Engineer: The target is a bacterial nicotinamidase.

Target sequence: MKALLLIDIQNDFIPGGSLAVPEGDLIIPVANQLQPHFDLVVATQDWHPPDHKSFASNHAGKINFEKIDLHGLEQVLWPDHCVQGSRGADFSDALNLNKVEAIFRKGTDREIDSYSGFFDNGHRKTTALADYLLGKQISQVYIMGLAGDFCVYYTAKDALQLEFQTFLVEDGIRSINPAEFEKAKADVLNRGGQVVQSHSLV

Starting minibinder: MPTFADLLDPNSPYSIPATLAQYEEFRKKYAPGWSDEVEEMWIVWNISQLKYQIKNETDPEEREALEQRLEFMEELLEELEQ

This is the structural model for those sequences.
């Protein structure tokens, strides 16, 4: 059985948001078109407390996109984004949620960021997404959403490590840095994943 | 969220330079140790934010200031990608 994973299609990650992914809103029609063609549709949602240590604003003298050591992990410092309960953390109004059976909130622990839909960045805590997918008899995961070079990529790596047959839906992904996404796709391919276009899935 | 005044204020860490001289001062003051990767992310993010702001800005003087910054950010990105 195959699942569609909709990664972080939230207001802060599309044009007008605090951490807007260029052209991020253009994936939403792809997400809506694909949902009827999958046995299961789930979504992840970045859901940070306002004092989250991934925010540059929570570190005196730091600016956006600097890198720090956070409890032994390399951490990019982000603009404040997807703050719990804010408009920025809401899914885009354009995204059809009627077929989304479950929502997995991530990045809720102020001490550690969580790019992957499966685990935090230290692989210390799970979201239980893997257990949910296995309980639904899913063996194939199709990953799309925002951003290709971060949450999408880290989700794909974890899916492959968990032995799911893993597909990136390329035209359903937009990236903060497209060059970094090219490297991410190459790494996913090297790990046994695949890259597909949405038209092959309808 | 930074204000429009913060974006134009050369003494704000949220400022967006419009010239090489402003950029060199910004780097010296706020980002002396940037890697090429961090710099590129910052430039790409500002391009995205500026395009959205320009599209929605109705004051012609403020739009022109934003457009000057967008042009400069795009030049910086071309330099980095070479």
């Amino acid at each position: 059985m195959k699942a569609l994973l909709l990664i972080d299609i939230q207001n802060d990650f599309i044009p007008g948001g605090s951490l807007a992914v260029p052209e991020g809103d253009l994936i939403i029609p792809v997400a809506n078109q694909l949902q009827p063609h999958f046995d299961l549709v789930v979504a992840t949602q970045d859901w940070h407390p306002p004092d989250h240590k991934s925010f540059a604003s929570n570190h005196a003298g730091k600016i956006n996109f600097e890198k720090i050591d956070l409890h032994g992990l390399e951490q990019v410092l982000w603009p404040d984004h997807c703050v719990q309960g804010s408009r920025g953390a809401d899914f885009s109004d354009a995204l059809n949620l009627n077929k989304v059976e479950a929502i997995f909130r991530k990045g809720t622990d102020r001490e550690i960021d969580s790019y992957s839909g499966f685990f935090d960045n230290g692989h210390r805590k799970t979201t239980a997404l893997a257990d949910y997918l296995l309980g639904k008899q899913i063996s194939q995961v199709y990953i799309m959403g925002l951003a290709g070079d971060f949450c999408v990529y880290y989700t794909a790596k974890d899916a492959l490590q968990l032995e799911f047959q893993t597909f990136l839906v390329e035209d359903g992904i937009r990236s903060i840095n497209p060059a970094e996404f090219e490297k991410a796709k190459a790494d996913v391919l090297n790990r046994g994943g695949q890259v597909v276009q949405s038209h092959s899935l309808v | 969220m930074p204000t429009f005044a913060d974006l134009l204020d050369p003494n704000s860490p949220y400022s967006i330079p419009a010239t090489l001289a402003q950029y060199e001062e910004f780097r010296k003051k706020y980002a002396p140790g940037w890697s090429d990767e961090v710099e590129e992310m910052w430039i790409v993010w500002n391009i995205s934010q500026l395009k959205y702001q320009i599209k929605n800005e109705t004051d012609p003087e403020e739009r022109e200031a934003l457009e000057q910054r967008l042009e400069f950010m795009e030049e910086l990105l071309e330099e980095l990608e070479q």

Analyst: Every structure and binding change discussed here is a computational prediction, not an experimental observation.

Engineer: The first mutant makes the binder changes M1L and E37Y. Met1 grazes the target's Ser18, while Glu37 forms a salt bridge with its Lys67 and sits near its like-charged Glu180. What happens?

Analyst: Predicted binding stays about level, so the starting design remains the incumbent. Leu1 finds no lasting contact, and Tyr37 rests against Glu180. Losing an attraction and a repulsion together may roughly cancel out.

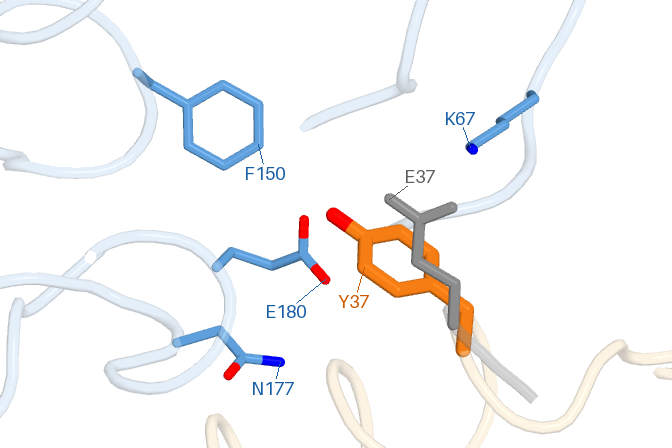
E37Y near the target's Lys67 and Glu180, with the old side chain gray, the new one orange and target residues blue. Only one of the repeated predictions is pictured each time, with dashes for its possible hydrogen bonds; some don't hold up in repeat predictions, and the text doesn't count them.

Engineer: What about W45H? The binder's Trp45 hydrogen-bonds to the backbone of target Ser18 and lies against Phe65 and Pro79.

Analyst: The modelled interaction hardly moves, and the incumbent stays. His45 keeps only Phe65, while binder Val38 picks up target Glu66. A smaller ring seems tolerable despite the lost contacts.

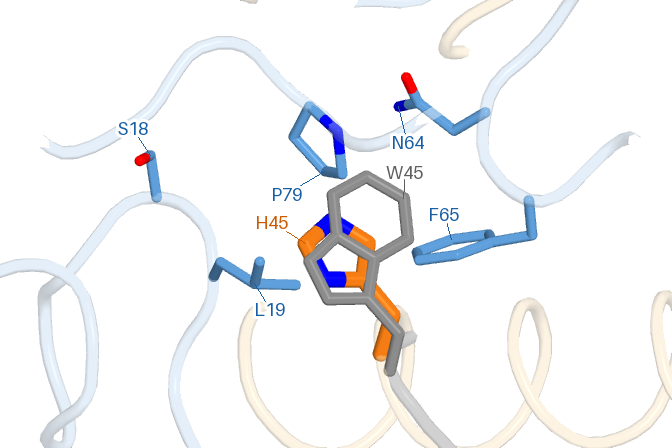
W45H beside the target's Ser18, Phe65 and Pro79.

Engineer: And M1I, at the methionine that skims target Ser18?

Analyst: It makes no appreciable difference to predicted binding and is not kept. Ile1 settles against Ser18, but binder Phe26 loses target Ile63. The binder's tip probably matters little.

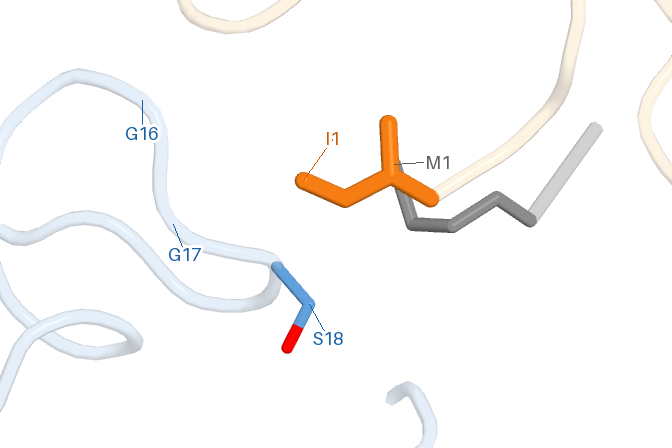
M1I by the target's Gly16, Gly17 and Ser18.

Engineer: Take Y30F with S35D. Tyr30 leans on target Ile63, and Ser35, in a binder loop, has no regular partner.

Analyst: The modelled interaction gets stronger, making this the incumbent. Phe30 stays on Ile63, and Asp35 forms a salt bridge with target Lys67. Binder Met41 and Val44 also gain target Ile176 and Pro22, respectively. The added charge pair is a plausible cause, though a less polar ring may suit Ile63 too.

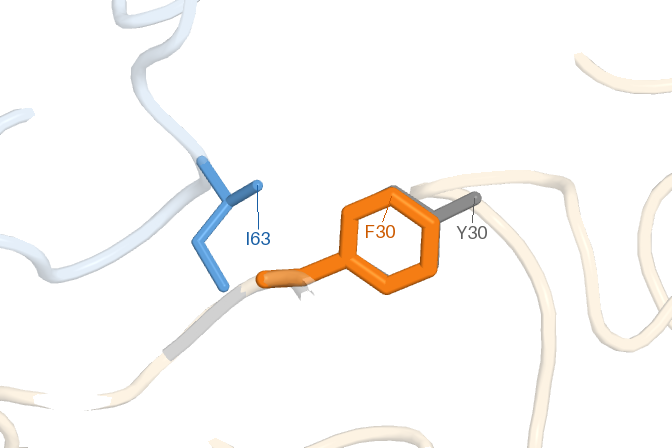
Y30F next to the target's Ile63.

Engineer: How about F30N and N46L? Phe30 covers target Ile63, whereas Asn46 has no steady hold on the target.

Analyst: The pair is predicted to diminish binding and is dropped. Asn30 only brushes Ile63, and Leu46 remains unengaged. A small amide is probably poor cover for a hydrophobic side chain, although Leu46 could contribute to the loss.

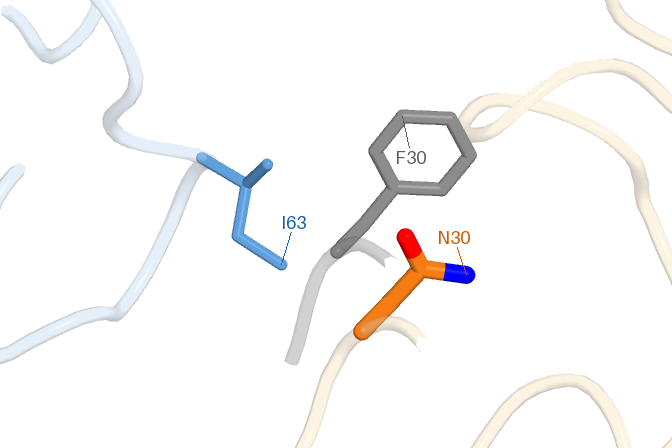
F30N alongside the target's Ile63.

Engineer: What do W34G and Q49Y do? Trp34 also rests on target Ile63, and Gln49 lightly touches target Gly17, Ser18 and Ala20.

Analyst: The modelled interaction gets much weaker, so neither is kept. The binder has no reliable placement, leaving no new contacts to read. Glycine may loosen the binder's loop by removing a large ring, or tyrosine may crowd the target.

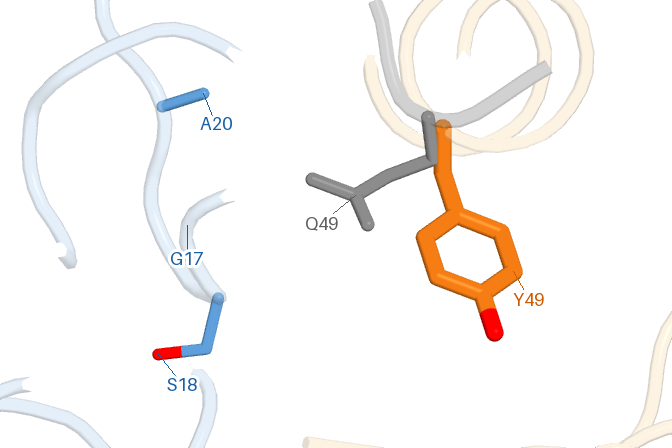
Q49Y near the target's Gly17, Ser18 and Ala20.

Engineer: Suppose Q49I comes with Y52L. Gln49 skims that same target loop, and Tyr52 sits against target Gly16.

Analyst: Predicted binding falls sharply, and the incumbent holds. Ile49 makes no lasting contact, Leu52 still meets Gly16, and binder Met1 gains target Ser18. Those small differences do not explain so large a drop.

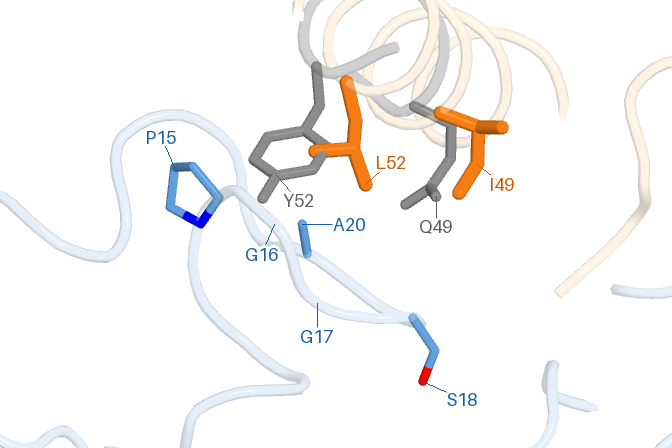
Y52L and Q49I along the target's loop from Pro15 to Ala20.

Engineer: What about F26N alone? Phe26 is another binder ring on target Ile63.

Analyst: It weakens the modelled interaction and is set aside. Asn26 leaves the target, binder Phe30 loses Ile63, and binder Met41 loses target Ile176. The ring at 26 appears both to cover Ile63 and to help position its neighbours.

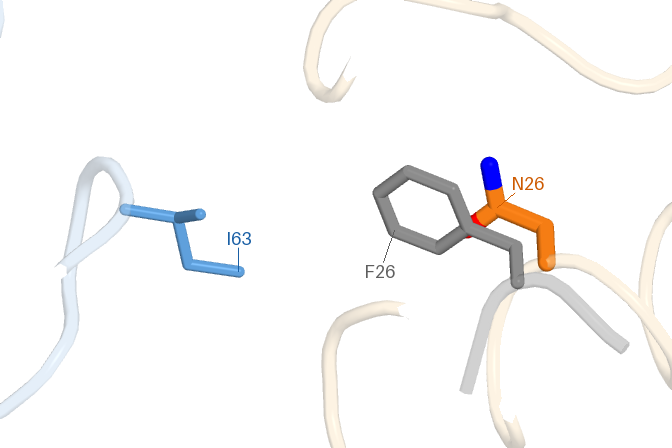
F26N near the target's Ile63.

Engineer: Next come W34K and M41K. Trp34 contacts target Ile63, and Met41 nestles among target Phe65, Phe150 and Ile176.

Analyst: These are predicted to diminish binding greatly, so both go. Lys34 has no stable partner, and Lys41 retains only Phe65. The binder shifts, bringing its Ala31 and Trp42 onto Ile63 and its Val38 onto target Glu66, while both salt bridges to target Lys67 break. Charged groups are probably ill suited to these hydrophobic surfaces, though the two effects cannot be separated.

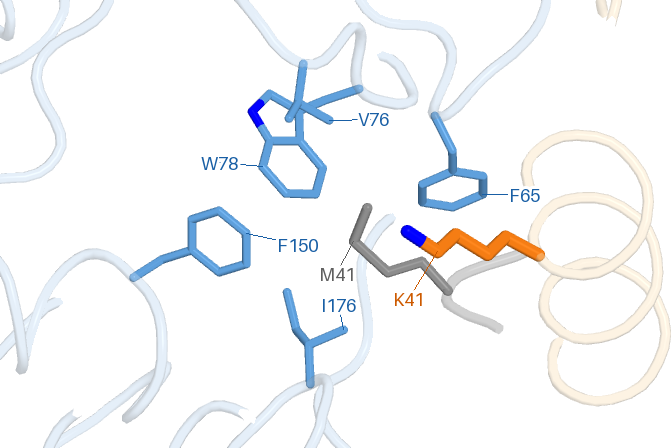
M41K among the target's Phe65, Val76, Trp78, Phe150 and Ile176.

Engineer: And E40Q with S48T? Glu40 hydrogen-bonds to target Asn177, and Ser48 just reaches target Ala20.

Analyst: This mutant is predicted to boost binding and becomes the incumbent. Gln40 keeps the hydrogen bond and also lies against Asn177, and Thr48 sits snugly on Ala20, although binder Phe30 slips off target Ile63. Threonine's extra methyl may fill a gap, and a neutral amide may be easier to bury than a carboxylate. Either could account for the gain.

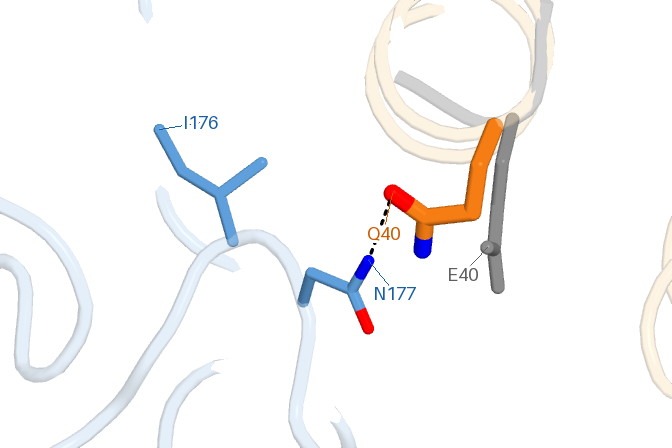
E40Q beside the target's Ile176 and Asn177.

Engineer: What follows from D35S and Q40A? Asp35 pairs with target Lys67, and Gln40 bonds to and rests on target Asn177.

Analyst: The modelled interaction gets weaker, so Asp35 and Gln40 stay. Ser35 has no partner, and Ala40 scarcely reaches Asn177. Binder Val38 also loses Lys67, and binder Met41 loses target Val76 and Ile176. The longer polar side chains may help seat the helix, but their shares are unclear.

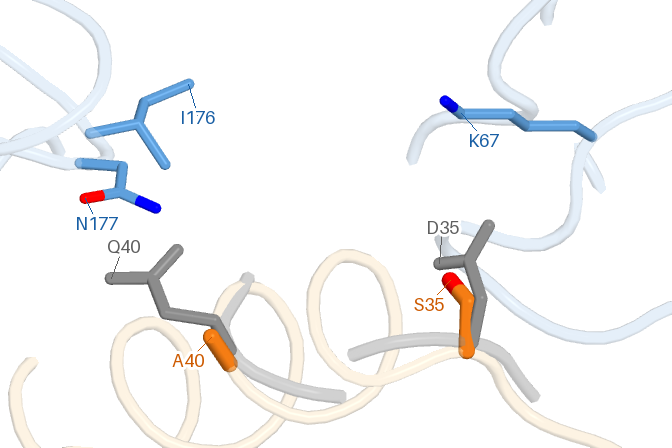
Q40A and D35S near the target's Asn177, Ile176 and Lys67.

Engineer: Consider M1S with F26N. Met1 brushes target Gly16, Gly17 and Ser18, and Phe26 lies on target Ile63.

Analyst: Predicted binding declines, and the mutant is discarded. Ser1 makes the same faint contacts, while Asn26 again leaves Ile63. Since F26N alone weakened the prediction earlier, it is the likelier cause.

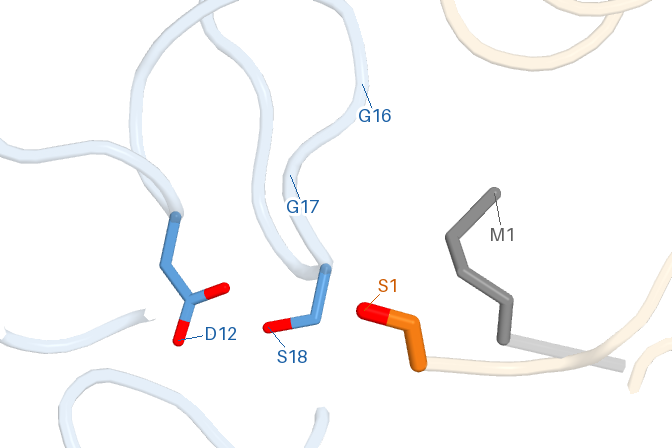
M1S near the target's Asp12, Gly16, Gly17 and Ser18.

Engineer: How do M41Q and Y52F fare? Met41 touches target Phe65, Val76, Trp78, Phe150 and Ile176, and Tyr52 covers target Pro15 and Gly16.

Analyst: Together they weaken the modelled interaction, leaving the incumbent in place. Phe52 keeps both partners, but Gln41 holds only Phe65. Binder Asp35 and Val38 lose target Lys67, and binder Gln40 fits less closely against target Asn177. As with lysine, a polar end at 41 seems a poor match for this greasy pocket, though Y52F may play a part.

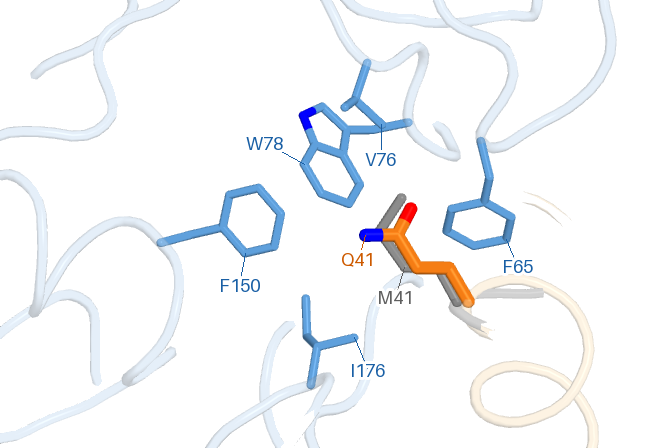
M41Q among the target's Phe65, Val76, Trp78, Phe150 and Ile176.

Engineer: What about Q40L and W45Y? Gln40 hydrogen-bonds to target Asn177. Trp45 bonds to the target's Ser18 backbone and touches its Leu19, Phe65 and Pro79.

Analyst: Predicted binding is essentially unchanged, and neither is adopted. Leu40 rests on Asn177 without a hydrogen bond, and Tyr45 reproduces the tryptophan's contacts. Binder Phe30 regains target Ile63 and binder Gln49 bonds to the target's Gly17 backbone, while binder Met41 loses target Ile176. Filling the space at 40 may matter more than the hydrogen bond.

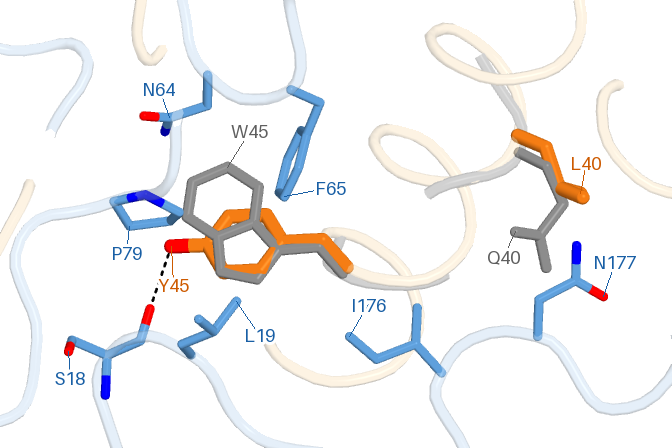
W45Y and Q40L with the target's Ser18, Leu19, Phe65, Pro79 and Asn177.

Engineer: And V38T with W45Y? Val38 sits against target Phe65 and Lys67, and Trp45 spans target Ser18, Leu19, Phe65 and Pro79.

Analyst: The modelled interaction is about as strong as before, so the incumbent stands. Thr38 gives up Lys67 but stays on Phe65 and hydrogen-bonds to its backbone. Tyr45 again stands in for tryptophan. Binder Gln49 gains the Gly17 bond and Met1 meets Ser18, while Met41 loses Ile176, so gains and losses may balance.

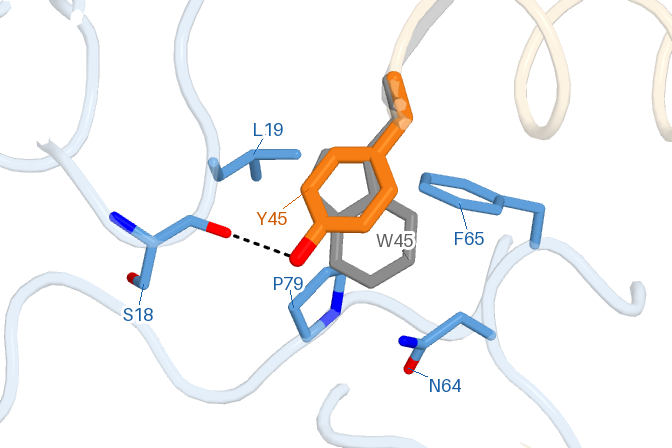
W45Y by the target's Ser18, Leu19, Phe65 and Pro79.

Engineer: What does Y52L do by itself, with Tyr52 lying over target Pro15 and Gly16?

Analyst: It is predicted to diminish binding and is not carried forward. Leu52 keeps Gly16 but loses Pro15, and binder Gln49's new bond to the target's Gly17 backbone does not make up for it. A flat ring probably covers proline and glycine better than a branched chain does.

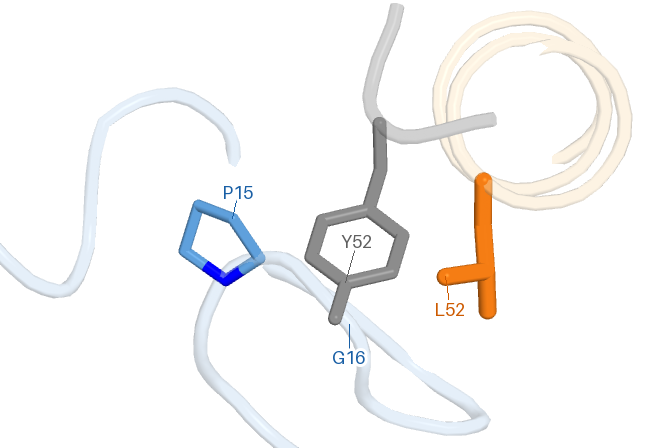
Y52L against the target's Pro15 and Gly16.

Engineer: And V38S, at the valine touching target Phe65 and Lys67?

Analyst: The modelled interaction gets stronger, and this mutant takes over as the incumbent. Ser38 touches Phe65 and hydrogen-bonds to its backbone. Binder Trp34 gains target Glu66 and a bond to the target's Asn64 backbone, binder Phe30 returns to Ile63, and binder Glu37 is no longer close to target Glu180. Threonine, paired with W45Y, made the same bond to Phe65 without a predicted gain, so serine's smaller size may be what lets the neighbours settle in.

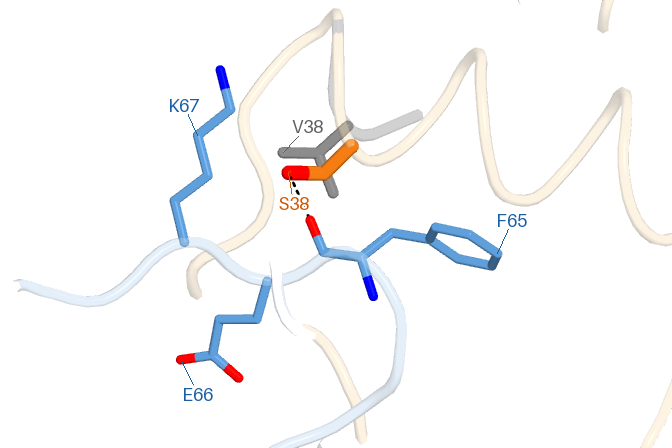
V38S beside the target's Phe65, Glu66 and Lys67.

Engineer: Which design comes out best overall?

Analyst: That one, carrying Y30F, S35D, V38S, E40Q and S48T. Its interface is modelled with confidence, and its predicted binding is far stronger than the starting design's.

Final sequence: MPTFADLLDPNSPYSIPATLAQYEEFRKKFAPGWDDESEQMWIVWNITQLKYQIKNETDPEEREALEQRLEFMEELLEELEQ

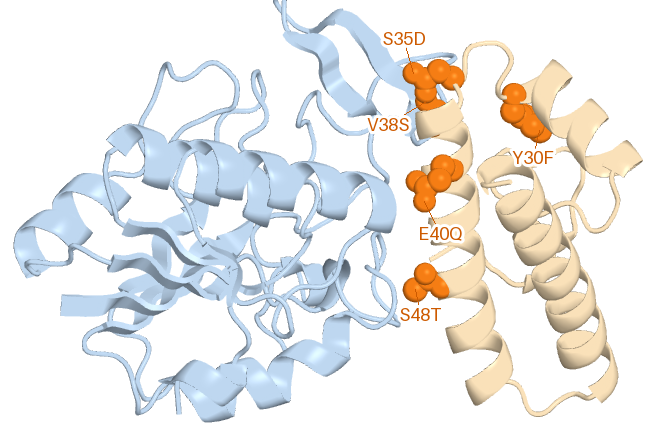
The final complex, with the target pale blue, the binder pale orange and the side chains that differ from the start as orange spheres.

Engineer: So what does this target want from a binder?

Analyst: The predictions favor hydrophobic cover in three places. Binder Phe26, Phe30 and Trp34 surround target Ile63. Binder Met41 fills the pocket of target Phe65, Val76, Trp78, Phe150 and Ile176. A ring at binder position 52 lies over target Pro15 and Gly16.

Around these, they favor acidic Asp35 facing target Lys67, a small hydroxyl at 38 for the Phe65 backbone, glutamine at 40 against Asn177, and threonine at 48 on Ala20. Only Ser38 earns its predicted gain as a lone change. Position 45 accepts each aromatic ring tried, and position 1 seems indifferent.

They disfavor small, polar or charged replacements at 26, 30, 34 and 41, leucine at 52, and shortening 35 and 40 together. Replacing Gln49 also calls for caution, since both mutants that do so have much weaker predicted binding. The warnings about Phe26 and Tyr52 are the firmest, because the rest come from paired changes.